Stepwise mutation of a nanobody against a four helix bundle protein from Labilithrix luteola

The target is a four helix bundle protein from Labilithrix luteola, possibly one domain of it: MLIKELAPIAEAIGRHDADLARQLRRAMSSVPLNVSEGAAQRGARRNSHYSIALGSAREALSALRTAAAWGYVPEPSADIIDRFDKVTATLYVIAQR

The starting nanobody, numbered sequentially along the chain as the target is: QVQLQESGGGLVQAGGSLRLSCAASGSVSSLDDMTWYRQAPGKQREWVATMFEEDVEFYASSVEGRFTLSRDNAKNTVYLQMNSLKPEDTAVYYCNLDYGGGDYWGQGTQVTVSS

All structures shown here, and all stated effects on binding, come from computer prediction and not from laboratory measurement.

The starting nanobody, which serves as the first parent sequence, is altered by Asp33 to Ile in CDR1 and Phe52 to Met in CDR2. Its grip on the target is thereby greatly loosened, according to the prediction. In the parent sequence, Asp33 forms salt bridges with the target's Arg46 and Arg97, while Phe52 packs against target residues Val35, Tyr50, Thr90 and Ile94. The mutant settles into no reliable placement, so its own contacts cannot be read. A likely factor is that isoleucine has no charge to offer the two arginines, but the step does not separate the two mutations. The parent sequence is kept.

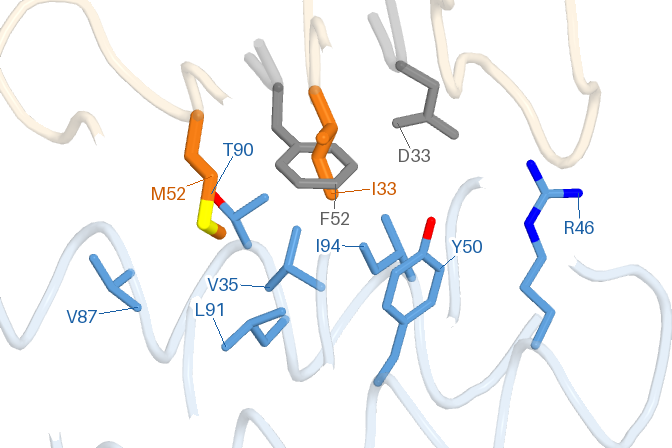
Close-up of Asp33 to Ile and Phe52 to Met, with the old side chains in gray, the new ones in orange and target residues, including Val35, Arg46, Tyr50 and Ile94, in blue. The close-ups each come from a single predicted structure, whose polar contacts are dashed; the text follows the consensus of the predictions, so the two can differ.

With Asp33 to Met and Glu54 to Gly (CDR2) in place, the target is predicted to be engaged worse than by the parent sequence. Asp33 again gives up its salt bridges with target Arg46 and Arg97, and Glu54 had only a marginal contact with target Lys86. The mutant's placement is uncertain. Methionine, like isoleucine, is uncharged, which probably matters more than the small contact at position 54. The parent sequence still stands.

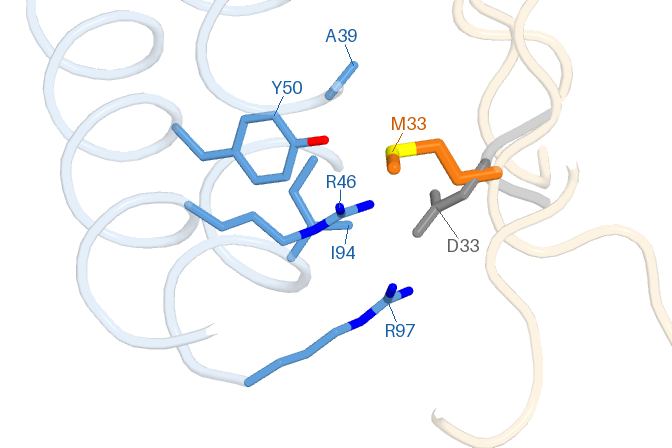
Close-up of Asp33 to Met, laid onto the earlier design's pose, near target residues Arg46, Tyr50 and Arg97.

As for Asp33 to Glu and Asp98 to Pro (CDR3), the binder ends up binding far better in the prediction. Glu33 keeps a salt bridge with target Arg46 and adds a hydrogen bond and packing with target Tyr50. Asp32 next to it now pairs with target Arg97. Pro98 loses the salt bridge that Asp98 made with target Arg46 and only grazes Arg42, to which the binder's Asn96 now hydrogen-bonds. The longer glutamate plausibly helps by keeping the negative charge while reaching more of the target, although the share owed to proline is unknown. This double mutant becomes the parent sequence.

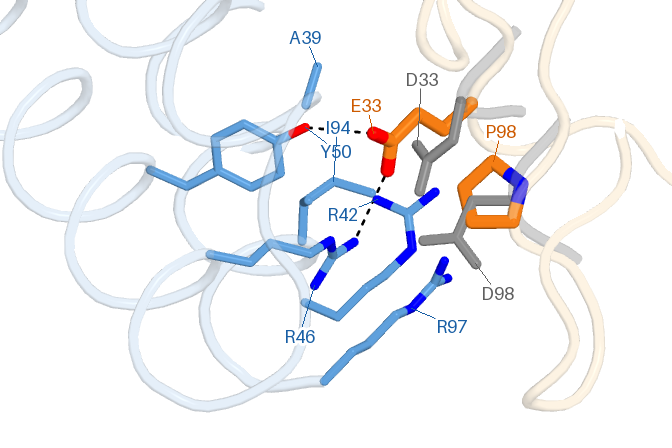
Close-up of Asp33 to Glu and Asp98 to Pro, near target residues Arg42, Arg46, Tyr50 and Arg97.

The binder is altered by Asp32 to Ala and Glu54 to Met. Its grip on the target is predicted to stay about as it was. Asp32 had packed on target Arg97 and formed a salt bridge with it, whereas Ala32 scarcely meets that residue. Met54 gains packing on target Lys86, where Glu54 had little contact. The new packing may offset the lost charge pair, but the combined result cannot show this. The parent sequence is retained.

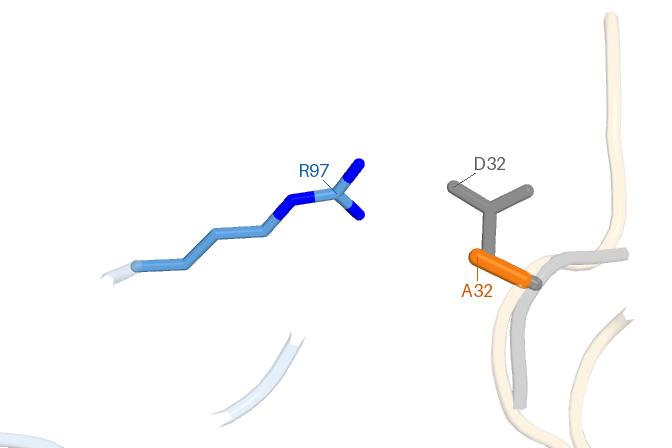
Close-up of Asp32 to Ala beside target Arg97.

With Glu33 to Asp and Phe52 to Leu in place, the target is engaged far worse than by the parent sequence, as modelled. Glu33 had its salt bridge with target Arg46 and its contacts with Tyr50; Phe52 had packed on target residues Val35, Tyr50, Thr90 and Ile94. No dependable placement emerges for the mutant. Aspartate keeps the charge but is shorter, which may cost the reach to Tyr50. The effect of leucine is not isolated, and the parent sequence does not change.

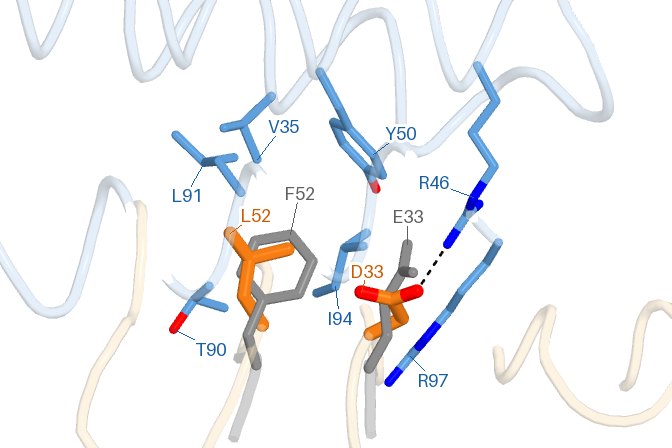
Close-up of Glu33 to Asp and Phe52 to Leu, near target residues Val35, Arg46, Tyr50 and Ile94.

As for Thr50 to Val (CDR2) and Asn96 to Lys (CDR3), the binder ends up binding worse, by prediction. Thr50 had packed on target Val35, and Val50 makes only slight contact there. Asn96 had hydrogen-bonded to target Arg42; Lys96 bonds instead to the backbone of target Ala39, while the backbone of the binder's Gly101 picks up Arg42. A positive lysine is probably a poor partner for Arg42, though valine may share in the loss. The parent sequence remains in use.

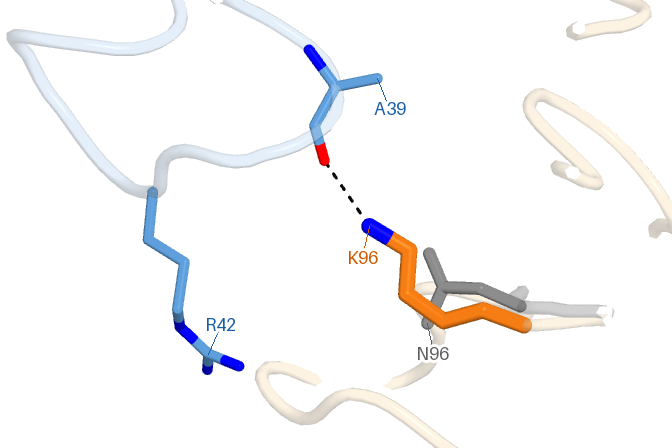
Close-up of Asn96 to Lys, near target residues Ala39 and Arg42.

The binder is altered by Thr35 to Asn in CDR1 and Phe58 to Tyr in CDR2. Its grip on the target is thereby much loosened in the model. Thr35 had little more than a touch on target Ala39, but Phe58 packed against target residues Val31, Pro32 and Val35. The mutant has no trustworthy placement. Tyrosine's added hydroxyl may sit poorly against this greasy patch, although asparagine could also contribute. The parent sequence is unchanged.

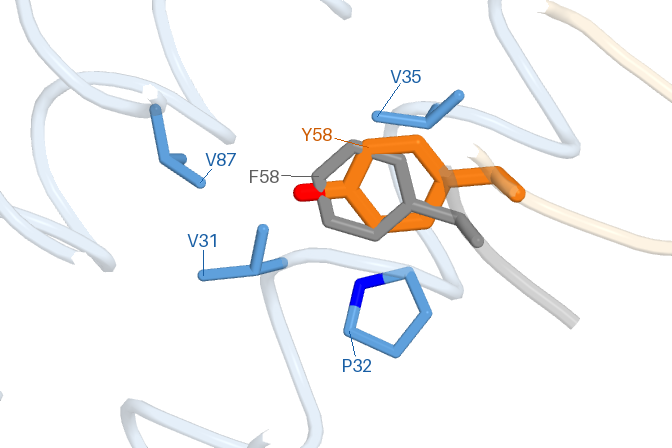
Close-up of Phe58 to Tyr, near target residues Val31, Pro32, Val35 and Val87.

With Phe58 to Leu and Tyr59 to Trp (CDR2) in place, the target is expected to be engaged worse than by the parent sequence. Leu58 still packs on target residues Pro32 and Val35 but loses Val31. Trp59, like Tyr59, merely brushes Pro32. Elsewhere the binder gains packing from Trp47 on Pro32 and a hydrogen bond from the backbone of Glu64 to target Lys4. The smaller leucine may fill the patch less well, and these gains do not make up the difference. The parent sequence is kept.

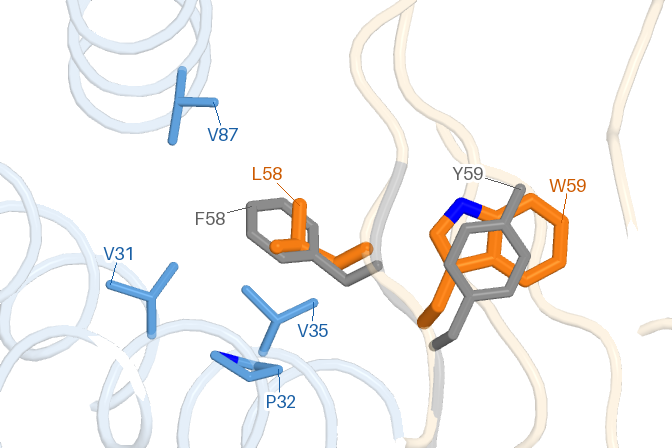
Close-up of Phe58 to Leu and Tyr59 to Trp, near target residues Val31, Pro32, Val35 and Val87.

As for Asp32 to Thr and Thr50 to Lys, the binder ends up binding far worse, the prediction suggests. Asp32 had held target Arg97 through a salt bridge and packing, and Thr50 had packed on target Val35. The mutant's contacts cannot be read with confidence. A charged lysine is an unlikely match for Val35, but the loss of Asp32 occurs in the same step. The parent sequence carries on.

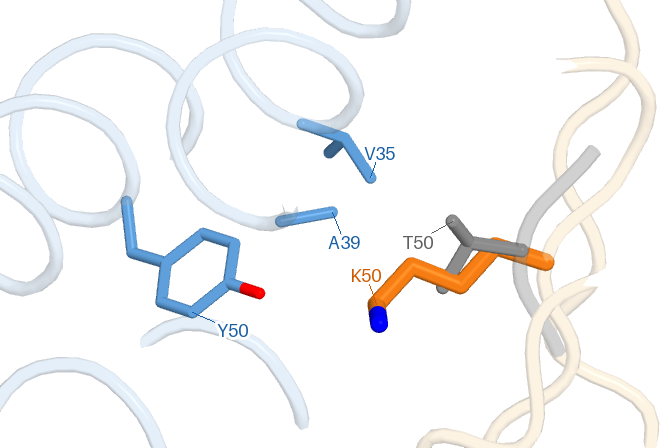
Close-up of Thr50 to Lys, near target residues Val35, Ala39 and Tyr50.

The binder is altered by Asp32 to Asn and Glu33 to Asp. Its grip on the target is predicted to be greatly loosened. In the parent sequence these neighbors divide the work: Asp32 pairs with target Arg97, while Glu33 pairs with Arg46 and contacts Tyr50. The mutant gives no firm placement. Asparagine removes one negative charge and aspartate shortens the other side chain, so either could weaken the hold on the arginines. The parent sequence stays.

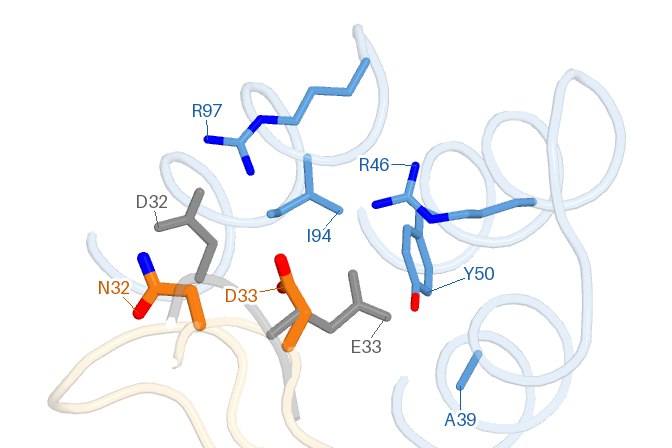
Close-up of Asp32 to Asn and Glu33 to Asp, laid onto the earlier design's pose, near target residues Arg46, Tyr50 and Arg97.

With Glu33 to Met and Asp103 to Ser (CDR3) in place, the target is engaged far worse than by the parent sequence in the prediction. Glu33 had its salt bridge with target Arg46 and its contacts with Tyr50, and Asp103 a salt bridge with target Arg42. The mutant's placement is unreliable. Both mutations remove a negative charge that faces an arginine, a probable cause that cannot be divided between them. The parent sequence is not replaced.

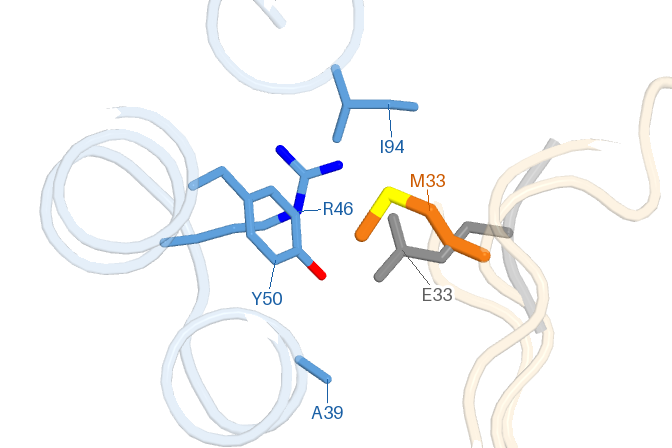
Close-up of Glu33 to Met, laid onto the earlier design's pose, near target residues Ala39, Arg46, Tyr50 and Ile94.

As for Phe52 to Leu and Phe58 to Tyr, the binder ends up binding far worse, as computed. Yet Leu52 still packs on target residues Val35, Tyr50 and Ile94, exchanging Thr90 for Leu91, and Tyr58 keeps Val31, Pro32 and Val35. Glu33 also gains packing on Ile94, and Glu53 a hydrogen bond to Thr90. The contacts therefore do not explain the size of the loss. The parent sequence is retained.

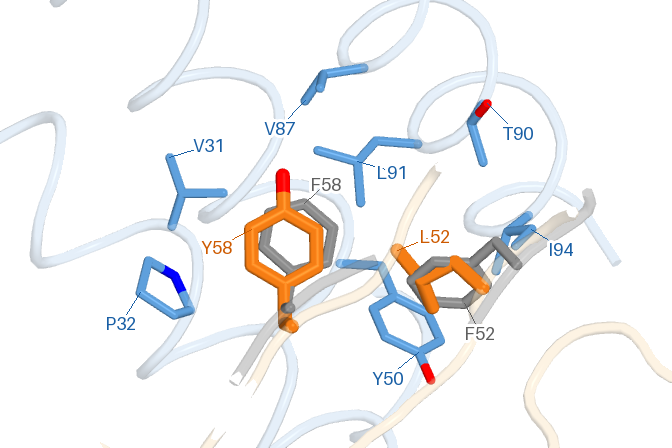
Close-up of Phe52 to Leu and Phe58 to Tyr, near target residues Val31, Pro32, Tyr50, Thr90 and Leu91.

The binder is altered by Tyr59 to Gln and Pro98 to Lys. Its grip on the target is thereby tightened, in the model's estimate. Gln59 touches target Pro32 as lightly as Tyr59 did. Lys98 hydrogen-bonds to the backbone of target residues Ala39 and Gln41 and packs on Ala39 and Arg46, where Pro98 had only brushed Arg42. The hydrogen bond from Asn96 to Arg42 is lost. Lysine's long, polar side chain probably accounts for much of the gain, though glutamine is not tested apart from it. This variant becomes the parent sequence.

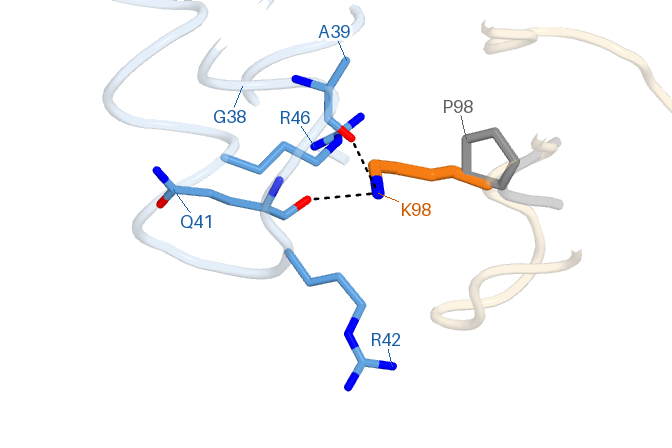
Close-up of Pro98 to Lys, near target residues Ala39, Gln41, Arg42 and Arg46.

With Glu57 to Ala (CDR2) and Lys98 to Pro in place, the target is predicted to be engaged worse than by the parent sequence. Position 57 has no steady target contact before or after. Pro98 gives up the backbone hydrogen bonds and packing of Lys98, leaving a faint contact with target Arg42. Tyr37 also loses its hydrogen bond to the backbone of Ala39, and Thr50 its packing on Val35. The loss of lysine is the likelier cause. The parent sequence stands.

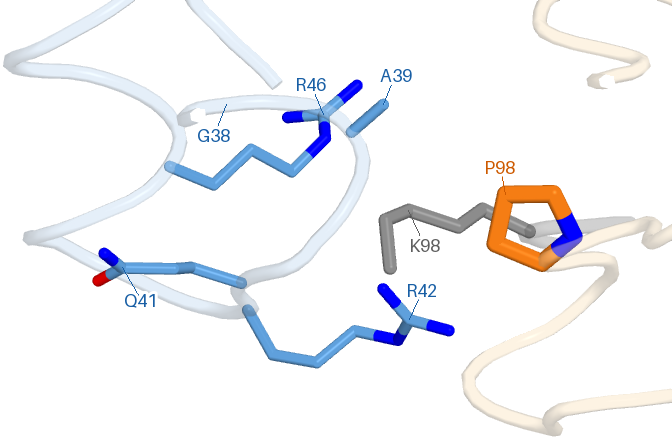
Close-up of Lys98 to Pro, near target residues Ala39, Gln41, Arg42 and Arg46.

As for Phe52 to Leu and Phe58 to Met, the binder ends up binding about as well as before, by prediction. Leu52 keeps all of Phe52's packing, on target residues Val35, Tyr50, Thr90, Leu91 and Ile94. Met58 holds Val31, Val35 and Val87 but drops Pro32. Glu53 gains contacts with Thr90, while Asp32 no longer packs on Arg97. Both replacements are greasy, which probably suits these surfaces. The parent sequence is kept.

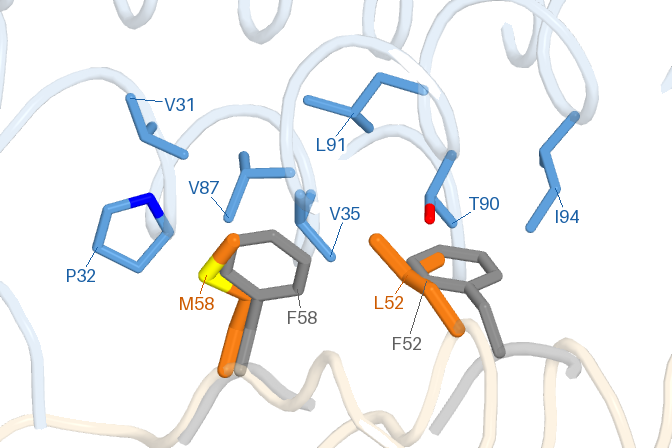
Close-up of Phe52 to Leu and Phe58 to Met, near target residues Val31, Val35, Val87, Thr90 and Ile94.

The binder is altered by Glu53 to Arg (CDR2) and Asp103 to Tyr. Its grip on the target is thereby loosened, the prediction indicates. Glu53 had a salt bridge with target Arg97; Arg53 instead places a like charge near it. Tyr103 still packs on target Arg42 but cannot form Asp103's salt bridge. Glu54 takes up Arg97, while Asp32 lets it go. Losing negative charge beside arginines is a plausible reason, shared between the two mutations. The parent sequence remains.

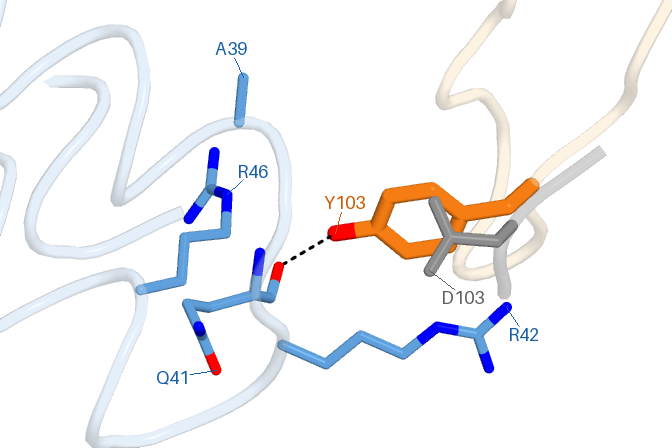
Close-up of Asp103 to Tyr, near target residues Ala39, Gln41, Arg42 and Arg46.

With Glu54 to Thr and Gln59 to Met in place, the target is engaged about as well as by the parent sequence, as modelled. Thr54 gains a hydrogen bond and packing with target Thr90, which Glu54 hardly met. Met59 makes only light contact with Met1 and Pro32. Against this, Asp32 loses its salt bridge with Arg97, and Lys98 its packing on Ala39. Gains and losses may roughly cancel. The parent sequence is not replaced.

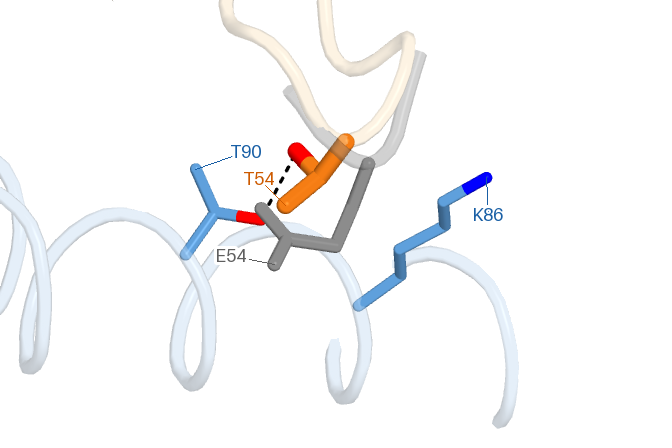
Close-up of Glu54 to Thr, near target residues Lys86 and Thr90.

As for Phe58 to Ile and Lys98 to Ala, the binder ends up binding far worse in the prediction. Ile58 keeps target residues Pro32, Val35 and Val87 but loses Val31. Ala98 has no steady contact, so the backbone hydrogen bonds to Ala39 and Gln41 disappear. New hydrogen bonds from Glu64 to the backbone of Leu2 and Ile3 do not compensate. Alanine is probably too short and nonpolar to replace lysine, though isoleucine may add to the loss. The parent sequence is unchanged.

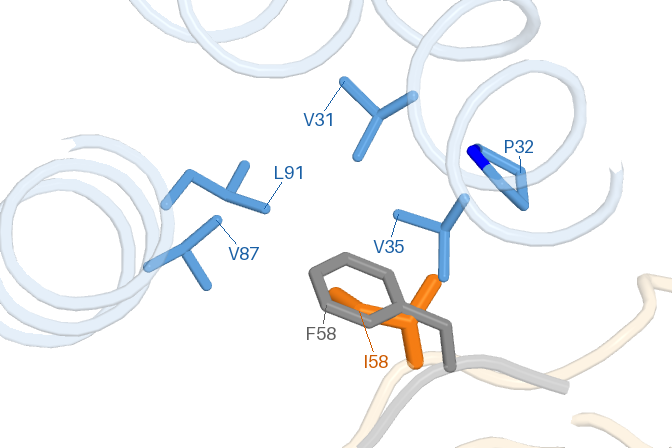
Close-up of Phe58 to Ile, near target residues Val31, Pro32, Val35 and Val87.

The best design overall is therefore the one carrying Asp33 to Glu, Tyr59 to Gln and Asp98 to Lys relative to the start, and it is predicted to bind far better than the starting nanobody: QVQLQESGGGLVQAGGSLRLSCAASGSVSSLDEMTWYRQAPGKQREWVATMFEEDVEFQASSVEGRFTLSRDNAKNTVYLQMNSLKPEDTAVYYCNLKYGGGDYWGQGTQVTVSS

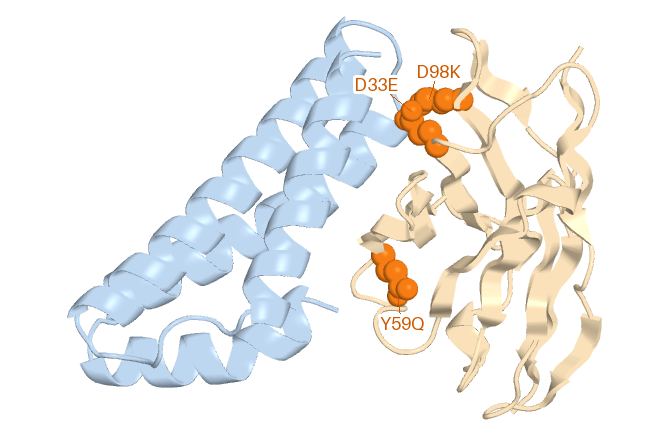
The whole final complex, with the target in pale blue, the binder in pale orange and the side chains that differ from the start as orange spheres.

Taken together, the predictions favor a binder that meets this target's arginines with negative charge and its greasy helix surface with greasy side chains. Position 33 carries the clearest demand: glutamate, which reaches both Arg46 and Tyr50, is favored over aspartate, and uncharged isoleucine or methionine is best avoided, although every test there included a second mutation. Asp103 is worth keeping opposite Arg42, and Glu53 near Arg97, with the same reservation. Asp32 also pairs with Arg97, but alanine there costs little when combined with methionine at 54, so this contact seems less critical.

Position 58 favors phenylalanine against Val31, Pro32, Val35 and Val87. Methionine is tolerated alongside leucine at 52, whereas both steps with tyrosine fare far worse. Position 52 needs a large greasy side chain; phenylalanine is the safe choice, and leucine is acceptable in one pairing. Thr50 is best left alone, since valine and especially lysine appear in losing combinations. Position 98 favors a long, polar lysine that can reach the backbone of Ala39 and Gln41, with proline weaker and alanine apparently poor. Positions 54 and 59, at the margins of the contact, accept several side chains and offer the most freedom.